# Nanobody mutations against an archaeal exosome protein

The target is an exosome protein from a Nitrososphaerota archaeon.

Target sequence: MAGNEIQSVEVSFFVHATEDESRLVRAVSSFFSLSEPEVEALEGHFGNRISHVTFRVTREGAARLFSRIVALLSGEETVAILGDRGRNIDERGALYLRFSKQELLAGRLVLAENDPVRLKLKPRGYLKGDPATFYAARLGRHPH

Starting nanobody, numbered sequentially along the chain: EVQLVESGGGLVQAGGSLRLSCVASGIMSDKTLYAWYRQPPGNERDWVATIVGNLKYYADSVKGRFTVSRDNAKNTLYLQMNSLEPEDTATYYCWDKDRAIWGQGTLVTVSS

Predicted starting complex, target first:
């Protein structure tokens, strides 16, 4: 119910050469109950290896993930997300959330800006009116 | 253990006004989300308004007619309802997101 208006969630992050890819993938996958990721090998400015890991969730799985995120976000985090709408909500109504990789390895969901695990949430269909109002109504919902 | 208690409901004619109060037995914070919901008879609980920090958001059906506010000194959340319509008839609940608690509700009946 609370998340049925979310079409998809994309969970992505970078893995740098000094980091343990398998450990990060496992931690993120386990935390968000995700299936197999897509992994793209990239090359940085100085030729260093970087992996871009992406999980995609749609339909009922996206709704459940959104509901879980809403339940885990504090009021203070919700204020921060809605207060910086230009950074967190795009013109098409997608919501961007950014969480600490290190805190996720520790089993905690904490907002972060630097080198985050990024979630891109897409609403179902075209949003009428102000996207911020759409998310204000839903980020404060009582979870199942 | 914090509790929320709504009050101010009653019977009012269409076009009238009511002010609902939600008193918390603990400290209210500018750093959490508080909301009003309403449950029309025989229907599900619908979102009405949210106050989070200095931000206020309203459902389209009440925008321009309802105003949410908070008085931290009194640990009270308010919903000022103007230009009431029969479709506003419902039990109104306040919600504290961080504590995950509802009040017991206050009934508003708007007659035509």
């Amino acid at each position: 119910m609370a998340g049925n208006e979310i079409q998809s969630v994309e969970v992505s992050f970078f893995v740098h050469a000094t980091e343990d890819e398998s450990r990060l993938v496992r931690a993120v996958s386990s935390f968000f109950s995700l299936s197999e990721p897509e992994v793209e090998a990239l090359e940085g400015h100085f030729g260093n290896r970087i992996s871009h890991v992406t999980f995609r969730v749609t339909r009922e799985g996206a709704a459940r993930l959104f509901s879980r995120i809403v339940a885990l976000l504090s009021g203070e985090e919700t204020v921060a997300i809605l207060g910086d709408r230009g950074r967190n909500i795009d013109e098409r109504g997608a919501l961007y959330l950014r969480f600490s990789k290190q805190e996720l390895l520790a089993g905690r969901l904490v907002l972060a800006e630097n080198d985050p695990v990024r979630l891109k949430l897409k609403p179902r269909g075209y949003l009428k009116g102000d996207p911020a109002t759409f998310y204000a109504a839903r980020l404060g919902r009582h979870p199942h | 253990e914090v509790q929320l208690v709504e009050s101010g409901g009653g019977l009012v004619q269409a076009g009238g006004s009511l002010r609902l109060s939600c008193v918390a037995s603990g400290i209210m914070s500018d750093k959490t989300l508080y909301a009003w919901y309403r449950q029309p008879p025989g229907n599900e609980r619908d979102w009405v308004a949210t106050i989070v920090g200095n931000l206020k958001y309203y459902a389209d059906s009440v925008k321009g007619r309802f105003t949410v506010s908070r008085d931290n000194a009194k640990n009270t959340l308010y919903l000022q309802m103007n230009s009431l319509e029969p479709e506003d008839t419902a039990t109104y609940y306040c919600w504290d997101k961080d504590r995950a608690i509802w009040g017991q509700g206050t009934l508003v009946t708007v007659s035509s």

All structures here are computer models, and every effect on binding is predicted from them rather than measured.

## Design 1: T32A

T32, in the nanobody's CDR1, only grazes the target's G75. The T32A form is predicted to perform better than the starting design and becomes the running best.

Alanine grazes G75 too, but other binder residues gain contacts: L33 with the target's T78, V52 with G75 and Y57 with L82. The smaller side chain may let the binder's loops settle closer to this helical surface.

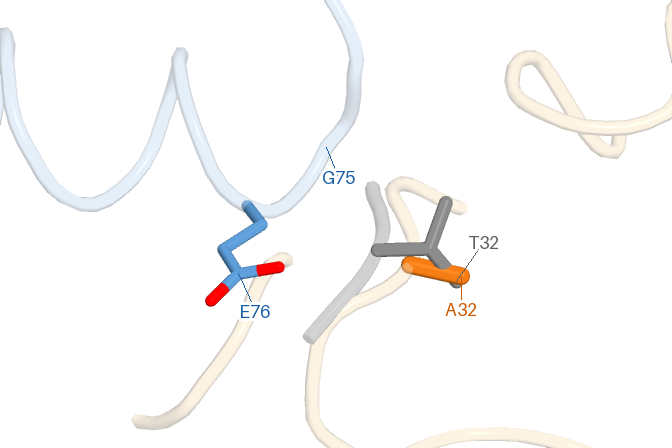
T32A near the target's G75 and E76, with the old side chain gray, the new one orange and target residues blue. Dashes in these pictures mark polar contacts in a single prediction; the description keeps to bonds found in a majority of the models.

## Design 2: G53F + Y57W

In CDR2, G53 brushes the target's V79, while Y57 rests against its L82, A132, T133 and A136. The modeling suggests that G53F + Y57W greatly loosens binding relative to the running best.

No reliable binding pose emerges. Both mutations add bulk and could crowd the target's helices, but their effects cannot be separated.

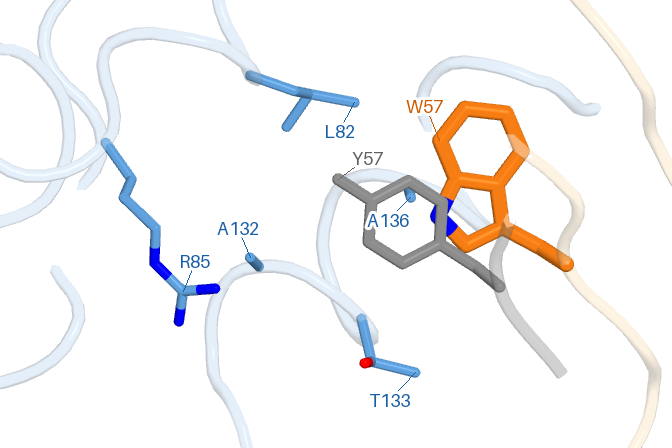
Y57W with the target's L82, R85, A132, T133 and A136.

## Design 3: K97Q

K97, in CDR3, hydrogen-bonds to the target backbone at V70, L73 and L139, and lies against V70, L139 and G140. Against the running best, the K97Q variant loses heavily on predicted affinity.

Its placement on the target is uncertain. Lysine's long chain ends in a charged amino group that can serve several backbone carbonyls at once. Glutamine, shorter and neutral, probably cannot do the same.

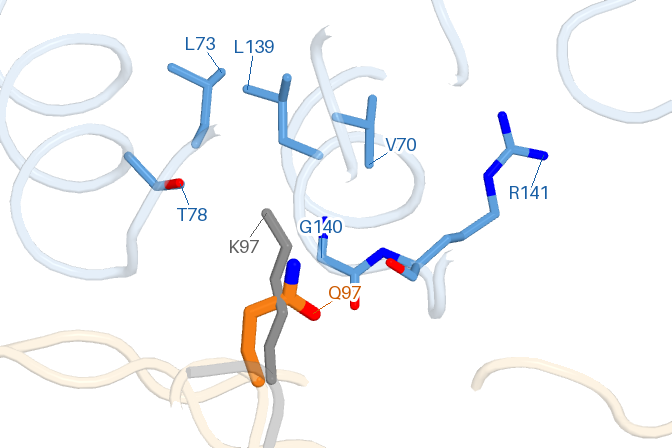
K97Q laid onto the earlier design's pose, with the target's V70, L73, T78, L139, G140 and R141.

## Design 4: D98H

D98, also in CDR3, accepts a hydrogen bond from the backbone of the target's G75. The D98H form is expected to perform worse than the running best.

Histidine makes no lasting contact with the target. The binder's V52 also loses the target's G75, Y57 loses L82, and K97 no longer packs against V70. A small carboxylate suits an exposed backbone NH, and this bond may help seat the rest of the interface.

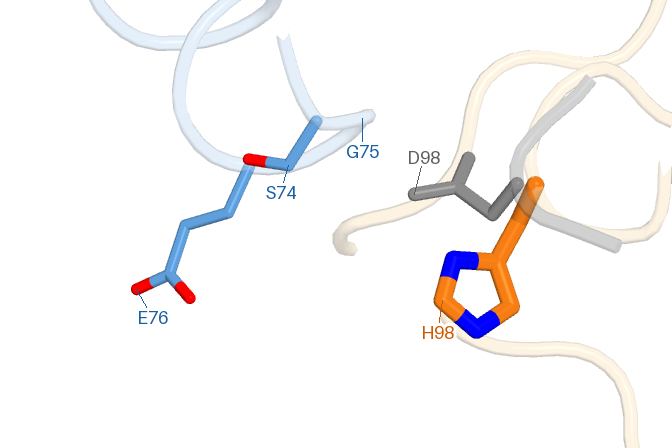
D98H beside the target's S74, G75 and E76.

## Design 5: Y58N + D98F

Y58, in CDR2, makes glancing contact with the target's T133, and D98 holds its hydrogen bond to G75. The modeled complex suggests that Y58N + D98F binds more weakly than the running best.

N58 still skims T133, while F98 merely brushes G75, since its ring cannot replace the hydrogen bond. The binder's V52, Y57 and K97 lose the same contacts as with D98H. That points toward position 98, although Y58N may contribute.

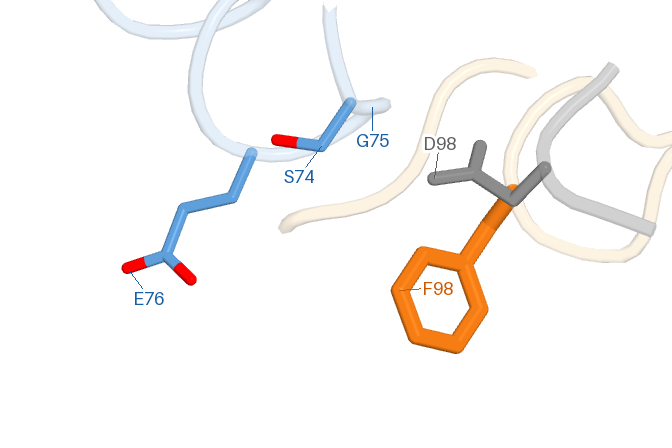
D98F beside the target's S74, G75 and E76.

## Design 6: K31N

K31, in CDR1, lies against the target's E76, and their backbones share a hydrogen bond. On predicted affinity, the K31N variant falls far behind the running best.

The model finds no dependable pose. Asparagine could in principle keep the backbone bond, so the loss may reflect lysine's longer reach, its charge beside an acidic residue, or a change in loop shape.

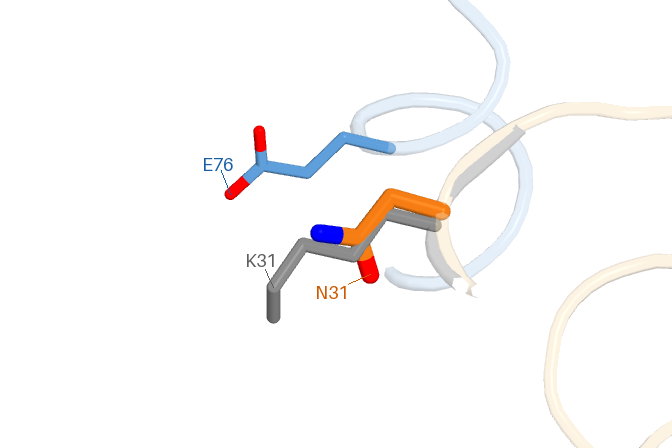
K31N next to the target's E76.

## Design 7: V52L

V52, in CDR2, sits against the target's helical residues G75 and V79. The V52L form is predicted to perform far worse than the running best.

It cannot be placed with confidence. Leucine is hydrophobic like valine but reaches farther. Because the target's G75 has no side chain, the binder can approach the helix closely here, probably leaving little spare room.

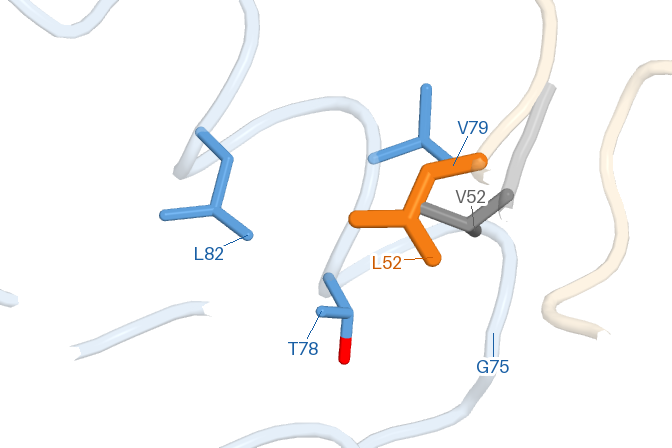
V52L with the target's G75, T78, V79 and L82.

## Design 8: G53L

The binder's G53 has only slight contact with the target's V79. The modeling suggests that G53L sharply weakens binding compared with the running best.

No convincing complex forms. A leucine beside a valine might seem a natural match, but there may be no space for it, or CDR2 may need a backbone conformation that glycine adopts most easily. This mutation is enough alone, so the result of design 2 cannot be pinned on Y57W.

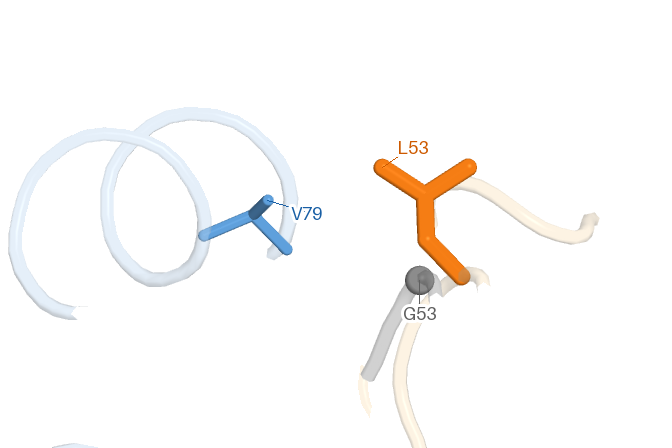
G53L next to the target's V79.

## Design 9: Y57L

The binder's Y57 spans the target's L82 and the helical patch of A132, T133 and A136. Against the running best, the Y57L variant loses by a wide margin on computed affinity.

The pose becomes uncertain. Small target side chains such as alanine leave a shallow surface, which a flat ring probably covers better than branched leucine does.

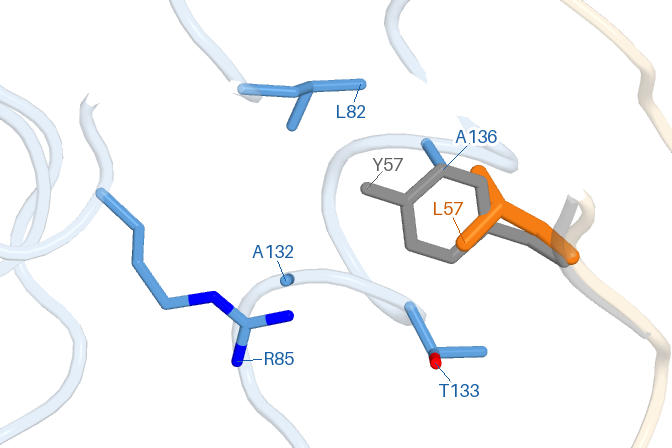
Y57L laid onto the earlier design's pose, with the target's L82, R85, A132, T133 and A136.

## Design 10: Y57H

This mutation puts a different ring in place of Y57, against the target's L82, A132, T133 and A136. The Y57H form is expected to perform much worse than the running best.

Again there is no trustworthy pose. Histidine is flat, but smaller and more polar than tyrosine, and likely a poor partner for this mostly nonpolar patch.

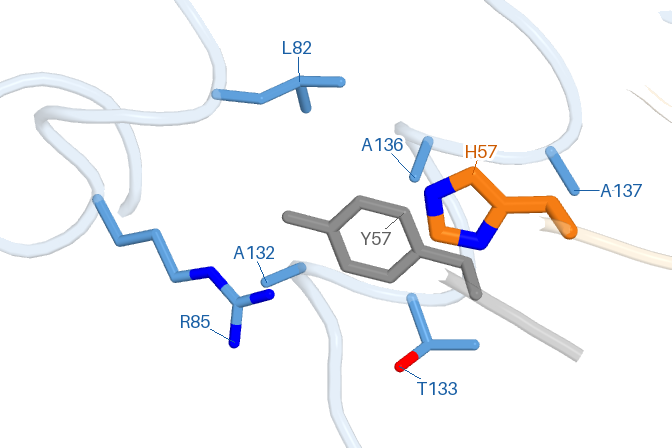
Y57H with the target's L82, R85, A132, T133, A136 and A137.

## Design 11: V52I

V52 contacts the target's G75 and V79, and isoleucine keeps its branching while adding a methylene group. The modeling suggests that V52I greatly loosens binding relative to the running best.

The variant has no well-defined pose. Since both leucine and isoleucine have this effect, size is a likelier limit than branching.

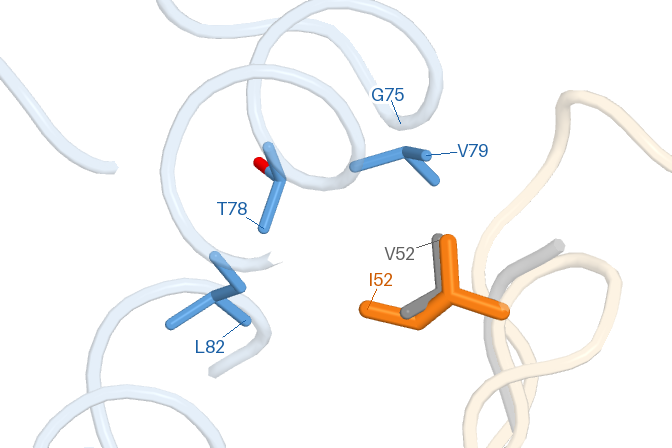
V52I with the target's G75, T78, V79 and L82.

## Design 12: G53S + D98G

The binder's G53 grazes the target's V79, and D98 bonds to the backbone of G75. The G53S + D98G variant trails the running best on predicted affinity.

S53 has no consistent target contact, and G98 only skims G75. The binder's K31 loses both its hydrogen bond and its packing with the target's E76, and V52 loses G75. Either mutation could be responsible, though the result fits a need for aspartate's hydrogen bond at 98, beyond any question of bulk.

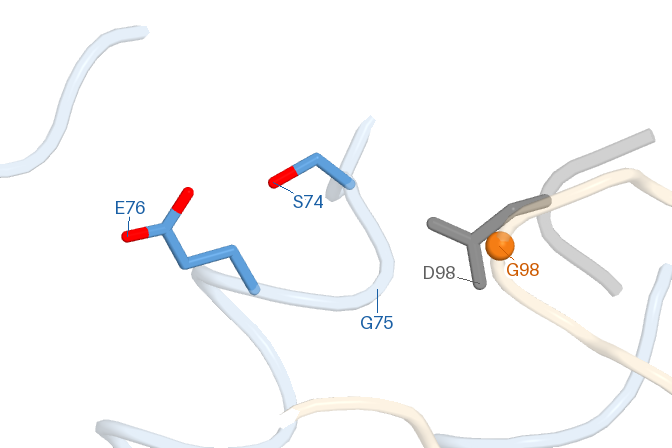
D98G beside the target's S74, G75 and E76.

## Design 13: Y57F

Y57F removes the hydroxyl from the binder ring that covers the target's L82, A132, T133 and A136. The Y57F form is predicted to perform better than the running best and takes its place, with T32A retained.

F57 stays against L82, A132 and A136, though the T133 contact drops out. No new contact explains the gain. The patch seems to suit a six-membered aromatic ring, and the hydroxyl may have been costly to bury without a partner.

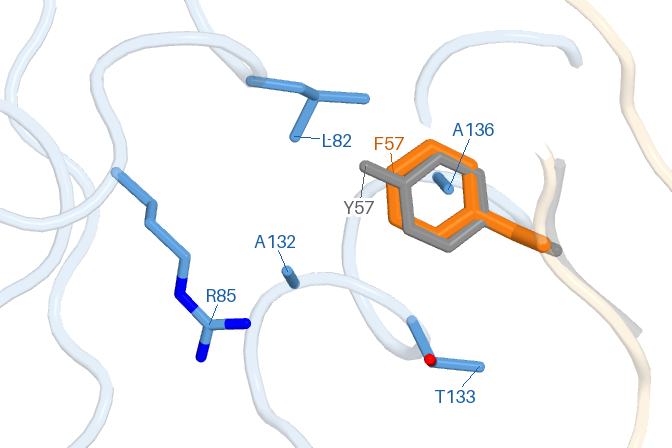
Y57F with the target's L82, R85, A132, T133 and A136.

## Design 14: G53F + W95L

G53 brushes the target's V79. W95, in CDR3, hydrogen-bonds to the backbone of the target's G140 and leans on H142 in the following loop. The modeling suggests that G53F + W95L binds far more weakly than the running best.

No reliable pose is found. Leucine lacks tryptophan's ring NH and broad face, but a large residue at 53 has already proved disruptive alone, so the cost of W95L is unknown.

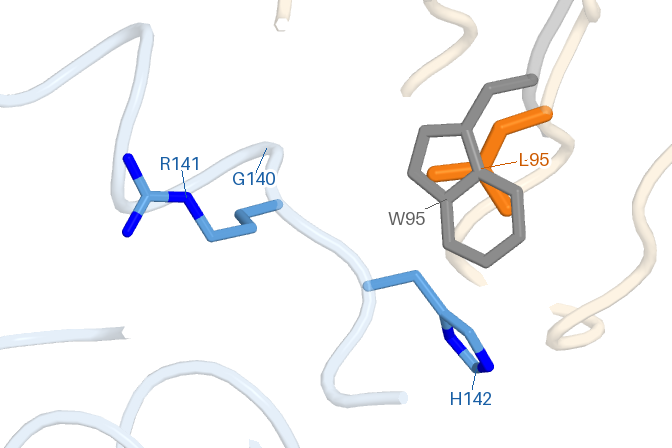
W95L with the target's G140, R141 and H142.

## Design 15: L33N + L55M

L33, in CDR1, rests on the target's T78 and G140, and L55, in CDR2, on its L82. Against the running best, the L33N + L55M variant wins on predicted affinity, and both mutations are carried forward.

N33 only lightly touches the target's G75, T78, L139 and G140, whereas M55 packs along V79, L82 and G83. The binder's V52 shifts from V79 to T78, and K97 gives up its hydrogen bond to L139. Flexible methionine may follow the helix surface better than leucine, but neither mutation is tested alone, so the gain belongs to the pair.

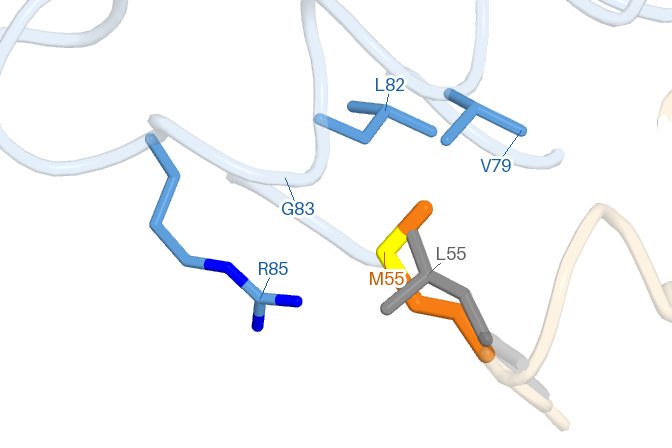
L55M with the target's V79, L82, G83 and R85.

## Design 16: F57L

In the running best, F57 touches the target's L82, A132, A136 and, once more, T133. The F57L form is expected to perform far worse than that design.

As with Y57L, the binder has no secure placement. Both phenylalanine and leucine are nonpolar, so the ring's size and flatness appear to matter too.

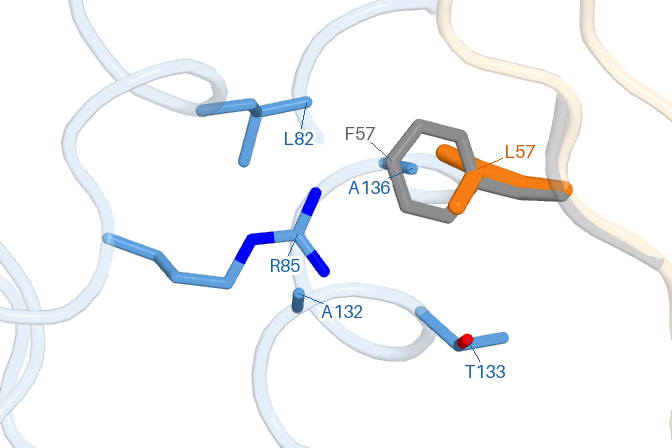
F57L laid onto the earlier design's pose, with the target's L82, R85, A132, T133 and A136.

## Design 17: V52Y + K97G

V52 now sits against the target's G75 and T78. K97 hydrogen-bonds to the target backbone at V70 and L73 and packs against V70 and G140. The modeling suggests that V52Y + K97G greatly weakens binding relative to the running best.

No credible pose remains. Tyrosine probably overfills the space at 52, and glycine removes the side chain that makes the bonds at 97. Single mutations at each position are already damaging, so either could suffice.

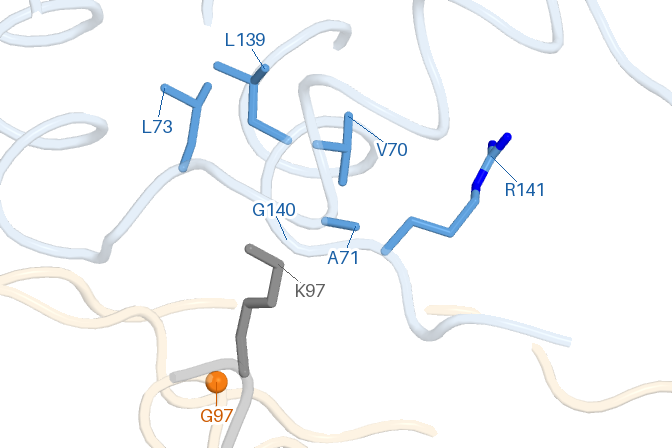
K97G laid onto the earlier design's pose, with the target's V70, A71, L73, L139, G140 and R141.

## The best design

Design 15, carrying T32A + L33N + L55M + Y57F, is the best overall. It is predicted to bind far better than the starting nanobody, and its interface is modeled with confidence.

Final sequence: EVQLVESGGGLVQAGGSLRLSCVASGIMSDKANYAWYRQPPGNERDWVATIVGNMKFYADSVKGRFTVSRDNAKNTLYLQMNSLEPEDTATYYCWDKDRAIWGQGTLVTVSS

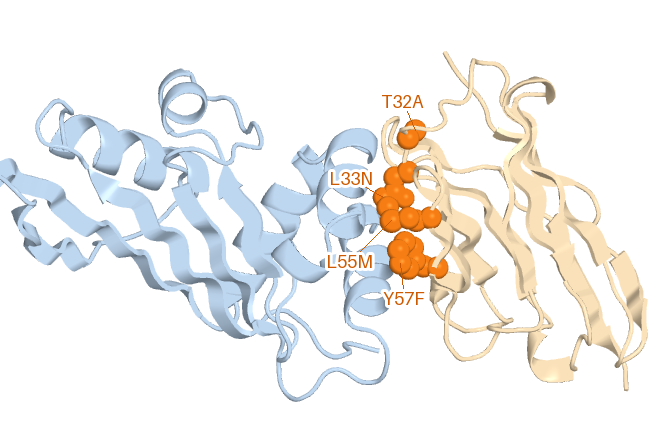
The final complex, with the target pale blue, the binder pale orange and side chains that differ from the start as orange spheres.

## What this target wants from a binder

The predictions favor polar groups that engage the target's backbone. Binder position 97 is best as lysine, reaching the target's V70 and L73, and position 98 as aspartate, bonding to G75. Lysine is also preferred to asparagine at 31, against the target's E76.

On the target's helices, they favor closely fitted nonpolar side chains: valine at binder position 52 against G75 and T78, and phenylalanine at 57 over L82, A132, T133 and A136. Alanine is preferred to threonine at 32. Methionine at 55, along the target's V79, L82 and G83, is supported only together with asparagine at 33.

The binder's W95 and framework W102 contact the target's H142, with W95 also bonding to G140, and framework W47 covers T133 and A137. These tryptophans persist from start to finish, but none is tested alone.

The predictions argue against enlarging V52 or G53, placing leucine or histidine at 57, and giving up the side-chain hydrogen bonds of K97 or D98.